# Substitutions in a nanobody against a putative phosphopantetheine binding protein

The target, a putative phosphopantetheine binding protein from Actinomycetes (possibly one domain of it): MGNITTQEAQDWLIDKIAHRLGVEPSAVPPEQYFDELDLDSTEALILAGEMENWLGFELQTTALWYHPTIKDLAAHLAEEVAQRASA

The starting nanobody: DVQLVESGGGLVQAGGSLRVSCAASGRTLGNFVIGWFRQAPGKEREFVAAIRWIRGRTYYADSVKGRFTISRDSAKNTVYLQMNSLKPEDTAVYYCAAAPLFFGTKELKESEVLYWGQGTQVTVSS

The site on the target combines an aromatic patch at Trp65 and Tyr66, a largely hydrophobic surface around Phe34, Leu37, Leu39, Ala44, Leu47 and Leu64, and an acidic stretch containing Asp35, Glu36 and Asp38. Of the nanobody's binding loops, CDR1 meets the aromatic patch, CDR2 the acidic stretch, and CDR3 mainly the hydrophobic surface. Numbering is sequential along each chain and follows no antibody scheme.

All structures and binding effects here come from calculation, not from experiment. Each candidate makes one substitution in the baseline, the best design so far, and is compared with it.

## I54G

Q: What happens when Ile54, in the nanobody's CDR2, becomes glycine?

A: Predicted binding is much stronger, and this candidate becomes the baseline. Ile54 rests against the target's Tyr33 and Pro68. Gly54 gives up that packing, but its backbone hydrogen-bonds to target Asp35, as now does the backbone of neighbouring Arg55. Glycine's small size and flexibility probably let the loop settle against the aspartate.

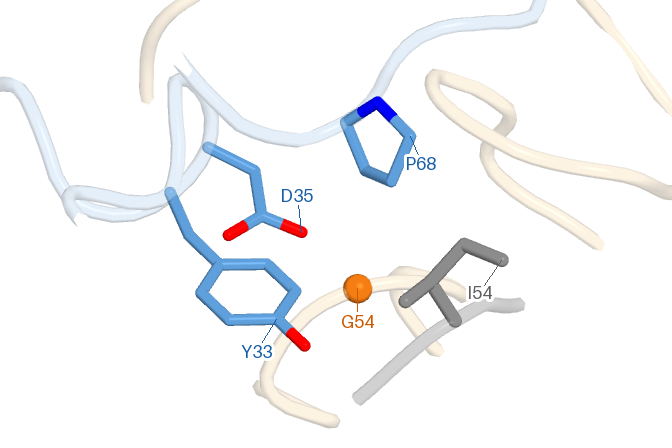
I54G, with the old side chain in gray, the new residue in orange, and target Tyr33, Asp35 and Pro68 in blue. Each close-up shows one of several predicted models, with close polar atoms joined by dashes; the text counts only contacts that most of the models share.

## G54N

Q: How does asparagine compare with glycine at the same position?

A: Computed binding goes down, so Gly54 stays. Asn54 restores packing against target Tyr33 and Pro68, and the nanobody's Phe102 gains a backbone hydrogen bond with target Asp35, but the bonds from positions 54 and 55 to Asp35 disappear. Isoleucine and asparagine both suggest that a side chain here costs more in backbone bonding than it earns in packing.

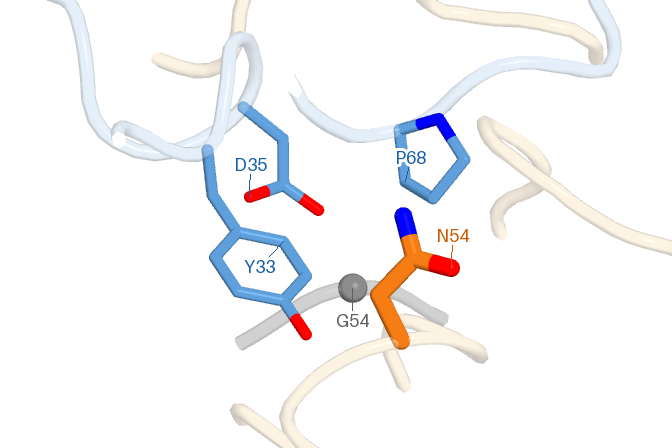
G54N beside the target's Tyr33, Asp35 and Pro68.

## F103W

Q: Suppose Phe103 in CDR3 grows into tryptophan. What follows?

A: A large predicted loss follows. Phe103 lies against the target's Phe34, Leu37, Leu39, Glu43 and Ala44. The tryptophan candidate cannot be placed reliably on the target, so its contacts are unknown, but its double ring may be too bulky for the space.

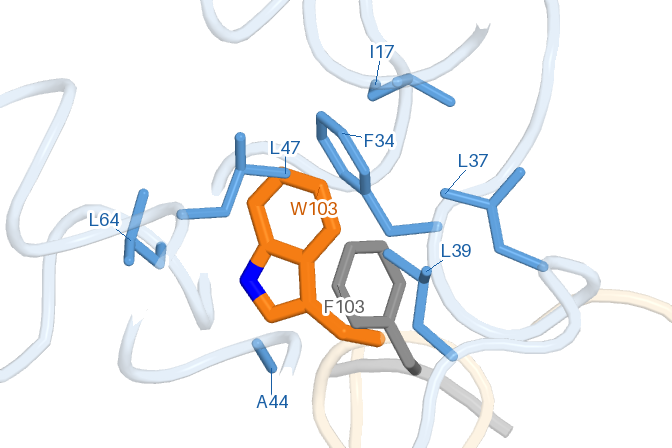
F103W among target residues including Phe34, Leu37, Leu39 and Ala44.

## R27V

Q: In CDR1, what does valine do in place of Arg27?

A: It is predicted to be highly damaging. Arg27 leans on the target's Tyr66, whereas the valine candidate yields no trustworthy model of the complex. A short, branched side chain plausibly lacks the reach to meet that ring.

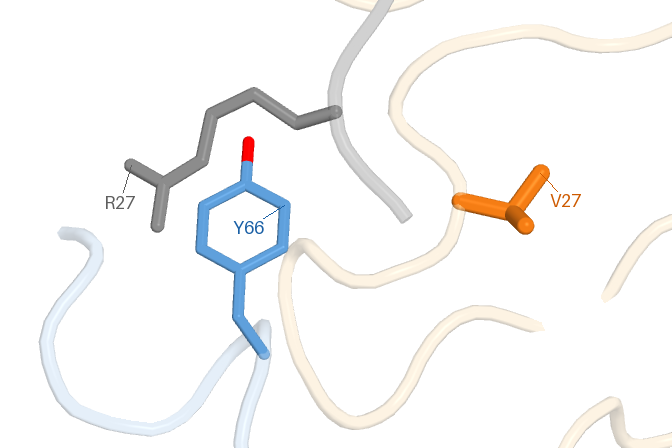
R27V laid onto the earlier design's pose, with target Tyr66.

## R27Y

Q: And if the nanobody's Arg27 becomes tyrosine?

A: Predicted binding is again far weaker. Tyrosine could in principle replace arginine against target Tyr66, but no dependable arrangement emerges. Taken with valine, this suggests that the position needs arginine's flexible length or its positive charge, which suits an aromatic partner.

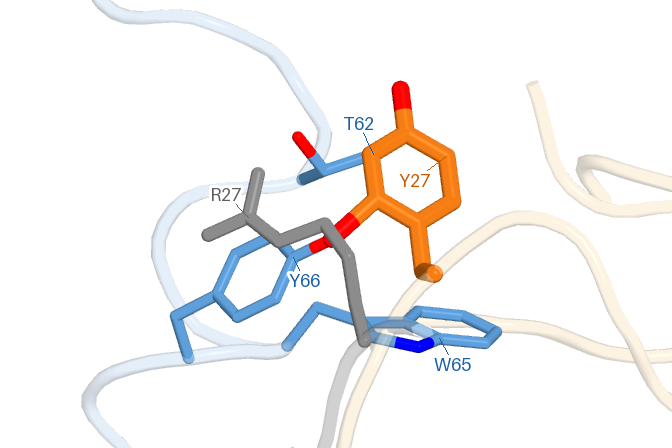
R27Y with the target's Thr62, Trp65 and Tyr66.

## F32L

Q: Leucine keeps position 32 of CDR1 hydrophobic while removing its ring. How does it fare?

A: The calculation strongly disfavors it. Phe32 touches both Trp65 and Tyr66 of the target, and where leucine would sit is unresolved. Hydrophobicity alone seems insufficient, perhaps because a flat ring fits these aromatic neighbours better.

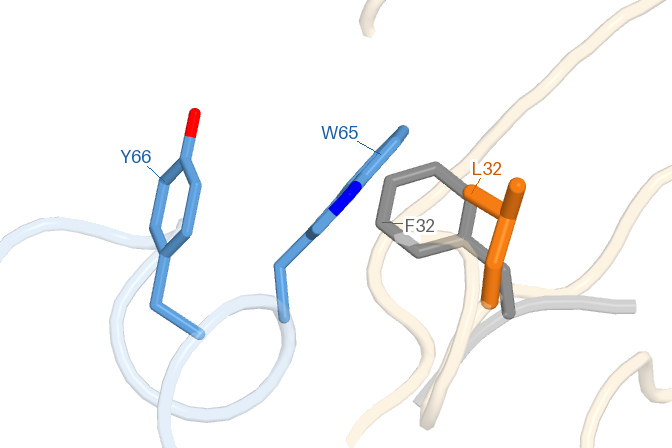
F32L next to target Trp65 and Tyr66.

## F103P

Q: Back in CDR3, what comes of exchanging Phe103 for proline?

A: Computed binding drops sharply, and the complex has no convincing geometry. Proline is unlikely to cover the surface that phenylalanine spans across target Phe34, Leu37 and Leu39. It may also distort the backbone beside the nanobody's Gly104, which hydrogen-bonds to target Leu37. Together with tryptophan, it points to a requirement for a particular size and shape.

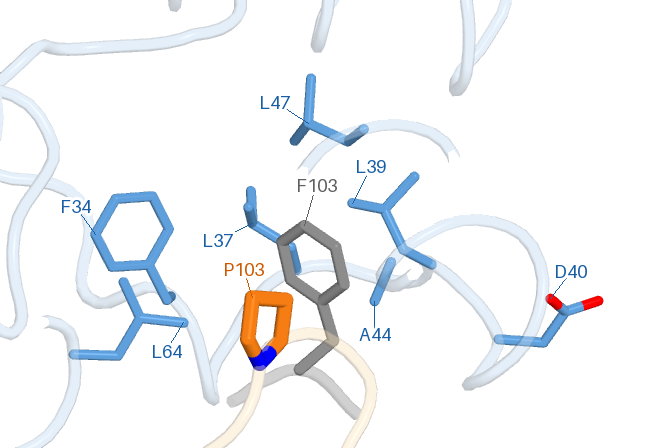
F103P amid target residues including Phe34, Leu37, Leu39 and Ala44.

## F102Y

Q: What is the effect of adding a hydroxyl to Phe102 in CDR3, making it tyrosine?

A: The effect is a large predicted loss. Phe102 nestles among the target's Phe34, Ala44, Leu47 and Leu64, all nonpolar. The tyrosine's contacts cannot be assigned, but a hydroxyl here would probably crowd its neighbours or shed water without finding a hydrogen-bond partner.

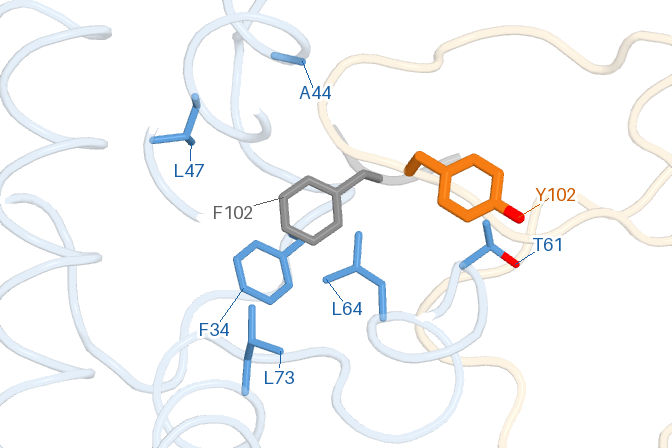
F102Y with target residues including Phe34, Ala44, Leu47 and Leu64.

## P100M

Q: How does the nanobody respond when Pro100 in CDR3 becomes methionine?

A: Its predicted binding is much weaker. Pro100 sits against target Trp65, and the methionine candidate has no reliable placement. Proline rings pack well on aromatic faces and also restrain the backbone, so the substitution may sacrifice both a contact and the shape of the loop.

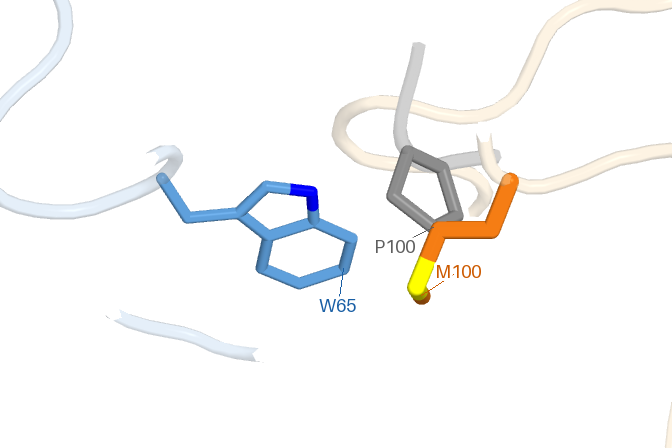
P100M beside target Trp65.

## N31H

Q: What if histidine replaces Asn31 in CDR1?

A: This is strongly disfavored by the calculation. In the baseline, Asn31 hydrogen-bonds to the backbone of target Leu64 and His67, while also packing against Trp65 and pairing with it backbone to backbone. Histidine's position is uncertain, but its larger ring probably cannot present a donor and an acceptor where the amide does.

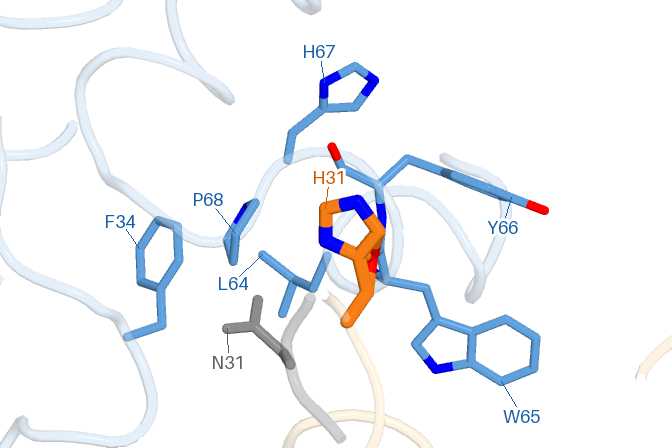
N31H with target Phe34 and the stretch from Leu64 to Pro68.

## F32I

Q: Isoleucine branches closer to the backbone than leucine does. How does it serve in place of the nanobody's Phe32?

A: It too is predicted to be very damaging. No credible complex shows what replaces the packing on target Trp65 and Tyr66. With both aliphatic shapes disfavored, the likelier problem is the missing phenyl ring rather than the position of the branch.

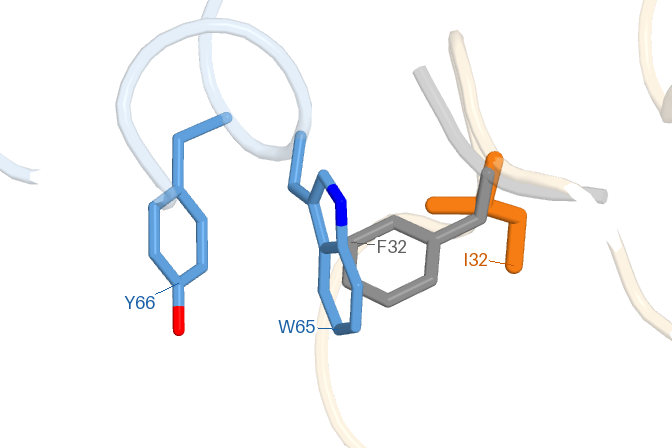
F32I alongside the target's Trp65 and Tyr66.

## N31S

Q: What about serine, a smaller polar residue, for the nanobody's Asn31?

A: Computed binding falls steeply, and the bound arrangement is left in doubt. Serine is probably too short to bridge the backbone of target Leu64 and His67 as asparagine does. Since neither histidine nor serine substitutes well, the amide's geometry appears to matter more than polarity as such.

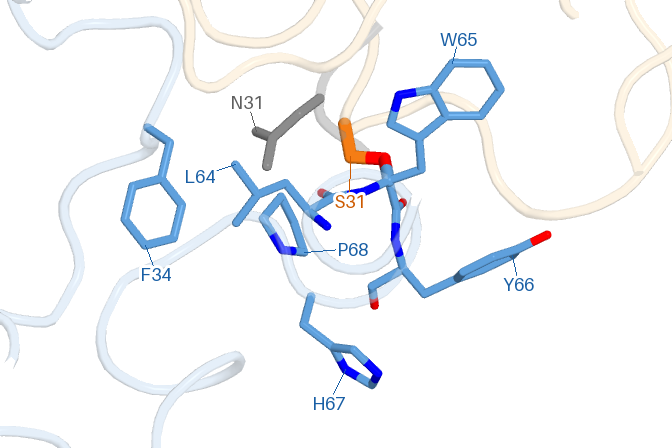
N31S near target residues including Leu64, Trp65 and His67.

## R52K

Q: Changing Arg52 in CDR2 to lysine keeps the positive charge. What is the result?

A: The result is a large predicted loss. Arg52 packs against target Asp35, and lysine cannot be located with confidence. Arginine's broad, flat end may offer packing or loop support that lysine lacks, though this contact alone does not explain so large an effect.

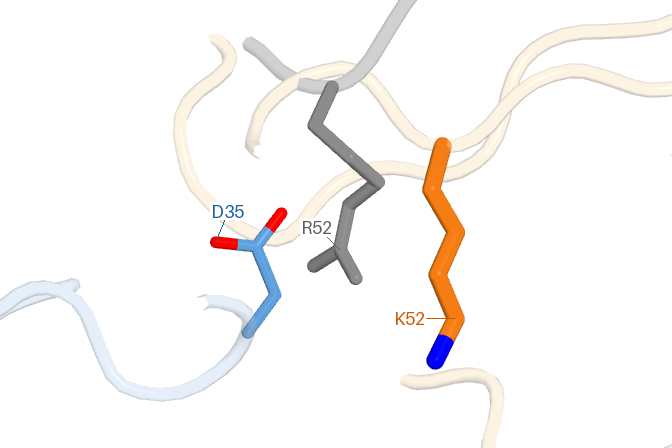
R52K with the target's Asp35.

## R55M

Q: Methionine is long but uncharged. How does it do in place of Arg55 in CDR2?

A: Predicted binding is far weaker. Arg55 lies against target Tyr33 and Glu36, forms a salt bridge with Glu36, and bonds through its backbone to Asp35. The candidate's model is too uncertain to show which contacts survive, but methionine cannot make the salt bridge, a likely cost on this acidic surface.

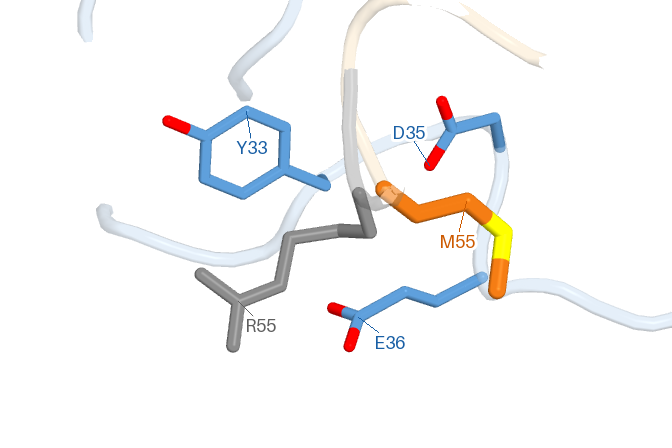
R55M laid onto the earlier design's pose, with target Tyr33, Asp35 and Glu36.

## F32W

Q: What does tryptophan, a larger aromatic residue, do in place of the nanobody's Phe32?

A: The calculation heavily disfavors it, and the baseline still carries only I54G. There is no dependable picture of the new ring against target Trp65 and Tyr66, the partners of Phe32. Leucine, isoleucine and tryptophan together suggest that both the flatness and the size of phenylalanine count.

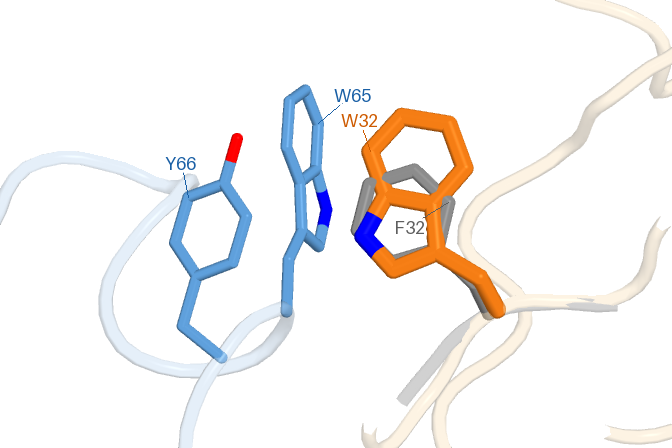
F32W by target Trp65 and Tyr66.

## T105I

Q: What happens when Thr105 in CDR3 becomes isoleucine?

A: The substitution is predicted to be advantageous and joins the baseline. Neither residue makes a steady contact with the target, and the changes appear elsewhere. The nanobody's Arg57 gains a hydrogen bond to the backbone of target Asp35 and a salt bridge with Asp38, and its Gly104 gains a backbone-to-backbone bond with Asp35. Meanwhile, its Phe32 loses contact with target Tyr66. Isoleucine may shift how the loops sit against the acidic stretch, but the contacts do not show how.

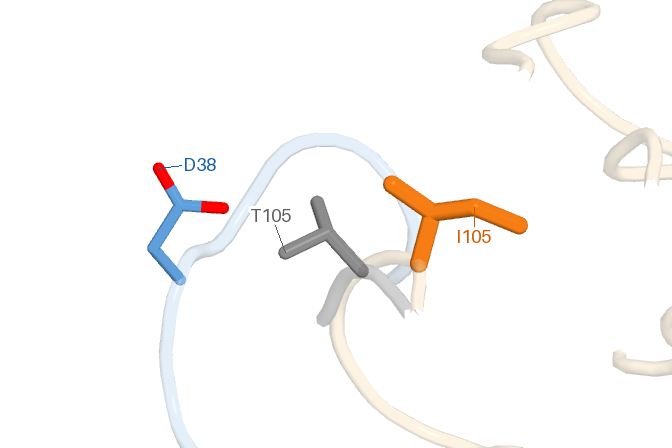
T105I with the target's Asp38.

## The resulting nanobody

The best design overall carries I54G and T105I: DVQLVESGGGLVQAGGSLRVSCAASGRTLGNFVIGWFRQAPGKEREFVAAIRWGRGRTYYADSVKGRFTISRDSAKNTVYLQMNSLKPEDTAVYYCAAAPLFFGIKELKESEVLYWGQGTQVTVSS

Its predicted binding is much stronger than that of the starting nanobody, and its interface is modelled with moderate confidence.

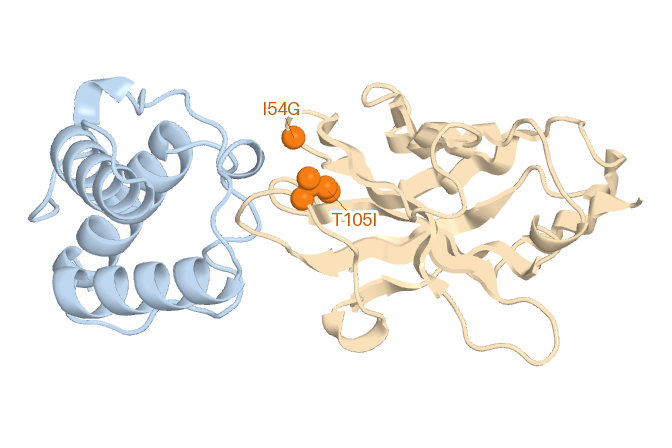
The whole complex, with the target in pale blue, the nanobody in pale orange, and the substitutions I54G and T105I as orange spheres.

## What this target wants from a binder

On the hydrophobic surface, the predictions favor phenylalanine at nanobody positions 102 and 103. Around the target's Trp65, they favor Phe32 and Pro100 for packing, accompanied by the untested Leu114, and Asn31 for hydrogen bonds to the target's backbone. Arg27 is preferred beside target Tyr66, which it both touches and hydrogen-bonds in the final model.

Along the acidic stretch, the predictions favor arginines and an accessible backbone. The nanobody's Arg52 meets target Asp35, while Arg55 and Arg57 form salt bridges with target Glu36 and Asp38, respectively. Glycine at 54 appears to let CDR2 bond to Asp35, and isoleucine at 105 seems to help indirectly.

The calculations argue against isoleucine or asparagine at 54, a hydroxyl on the ring at 102, a change of size or shape at 31, 32, 100 or 103, and the replacements tried for arginine at 27, 52 and 55. Even conservative swaps bring large predicted losses, so the favored design keeps these side chains and finds its computed gains at neighbouring loop positions.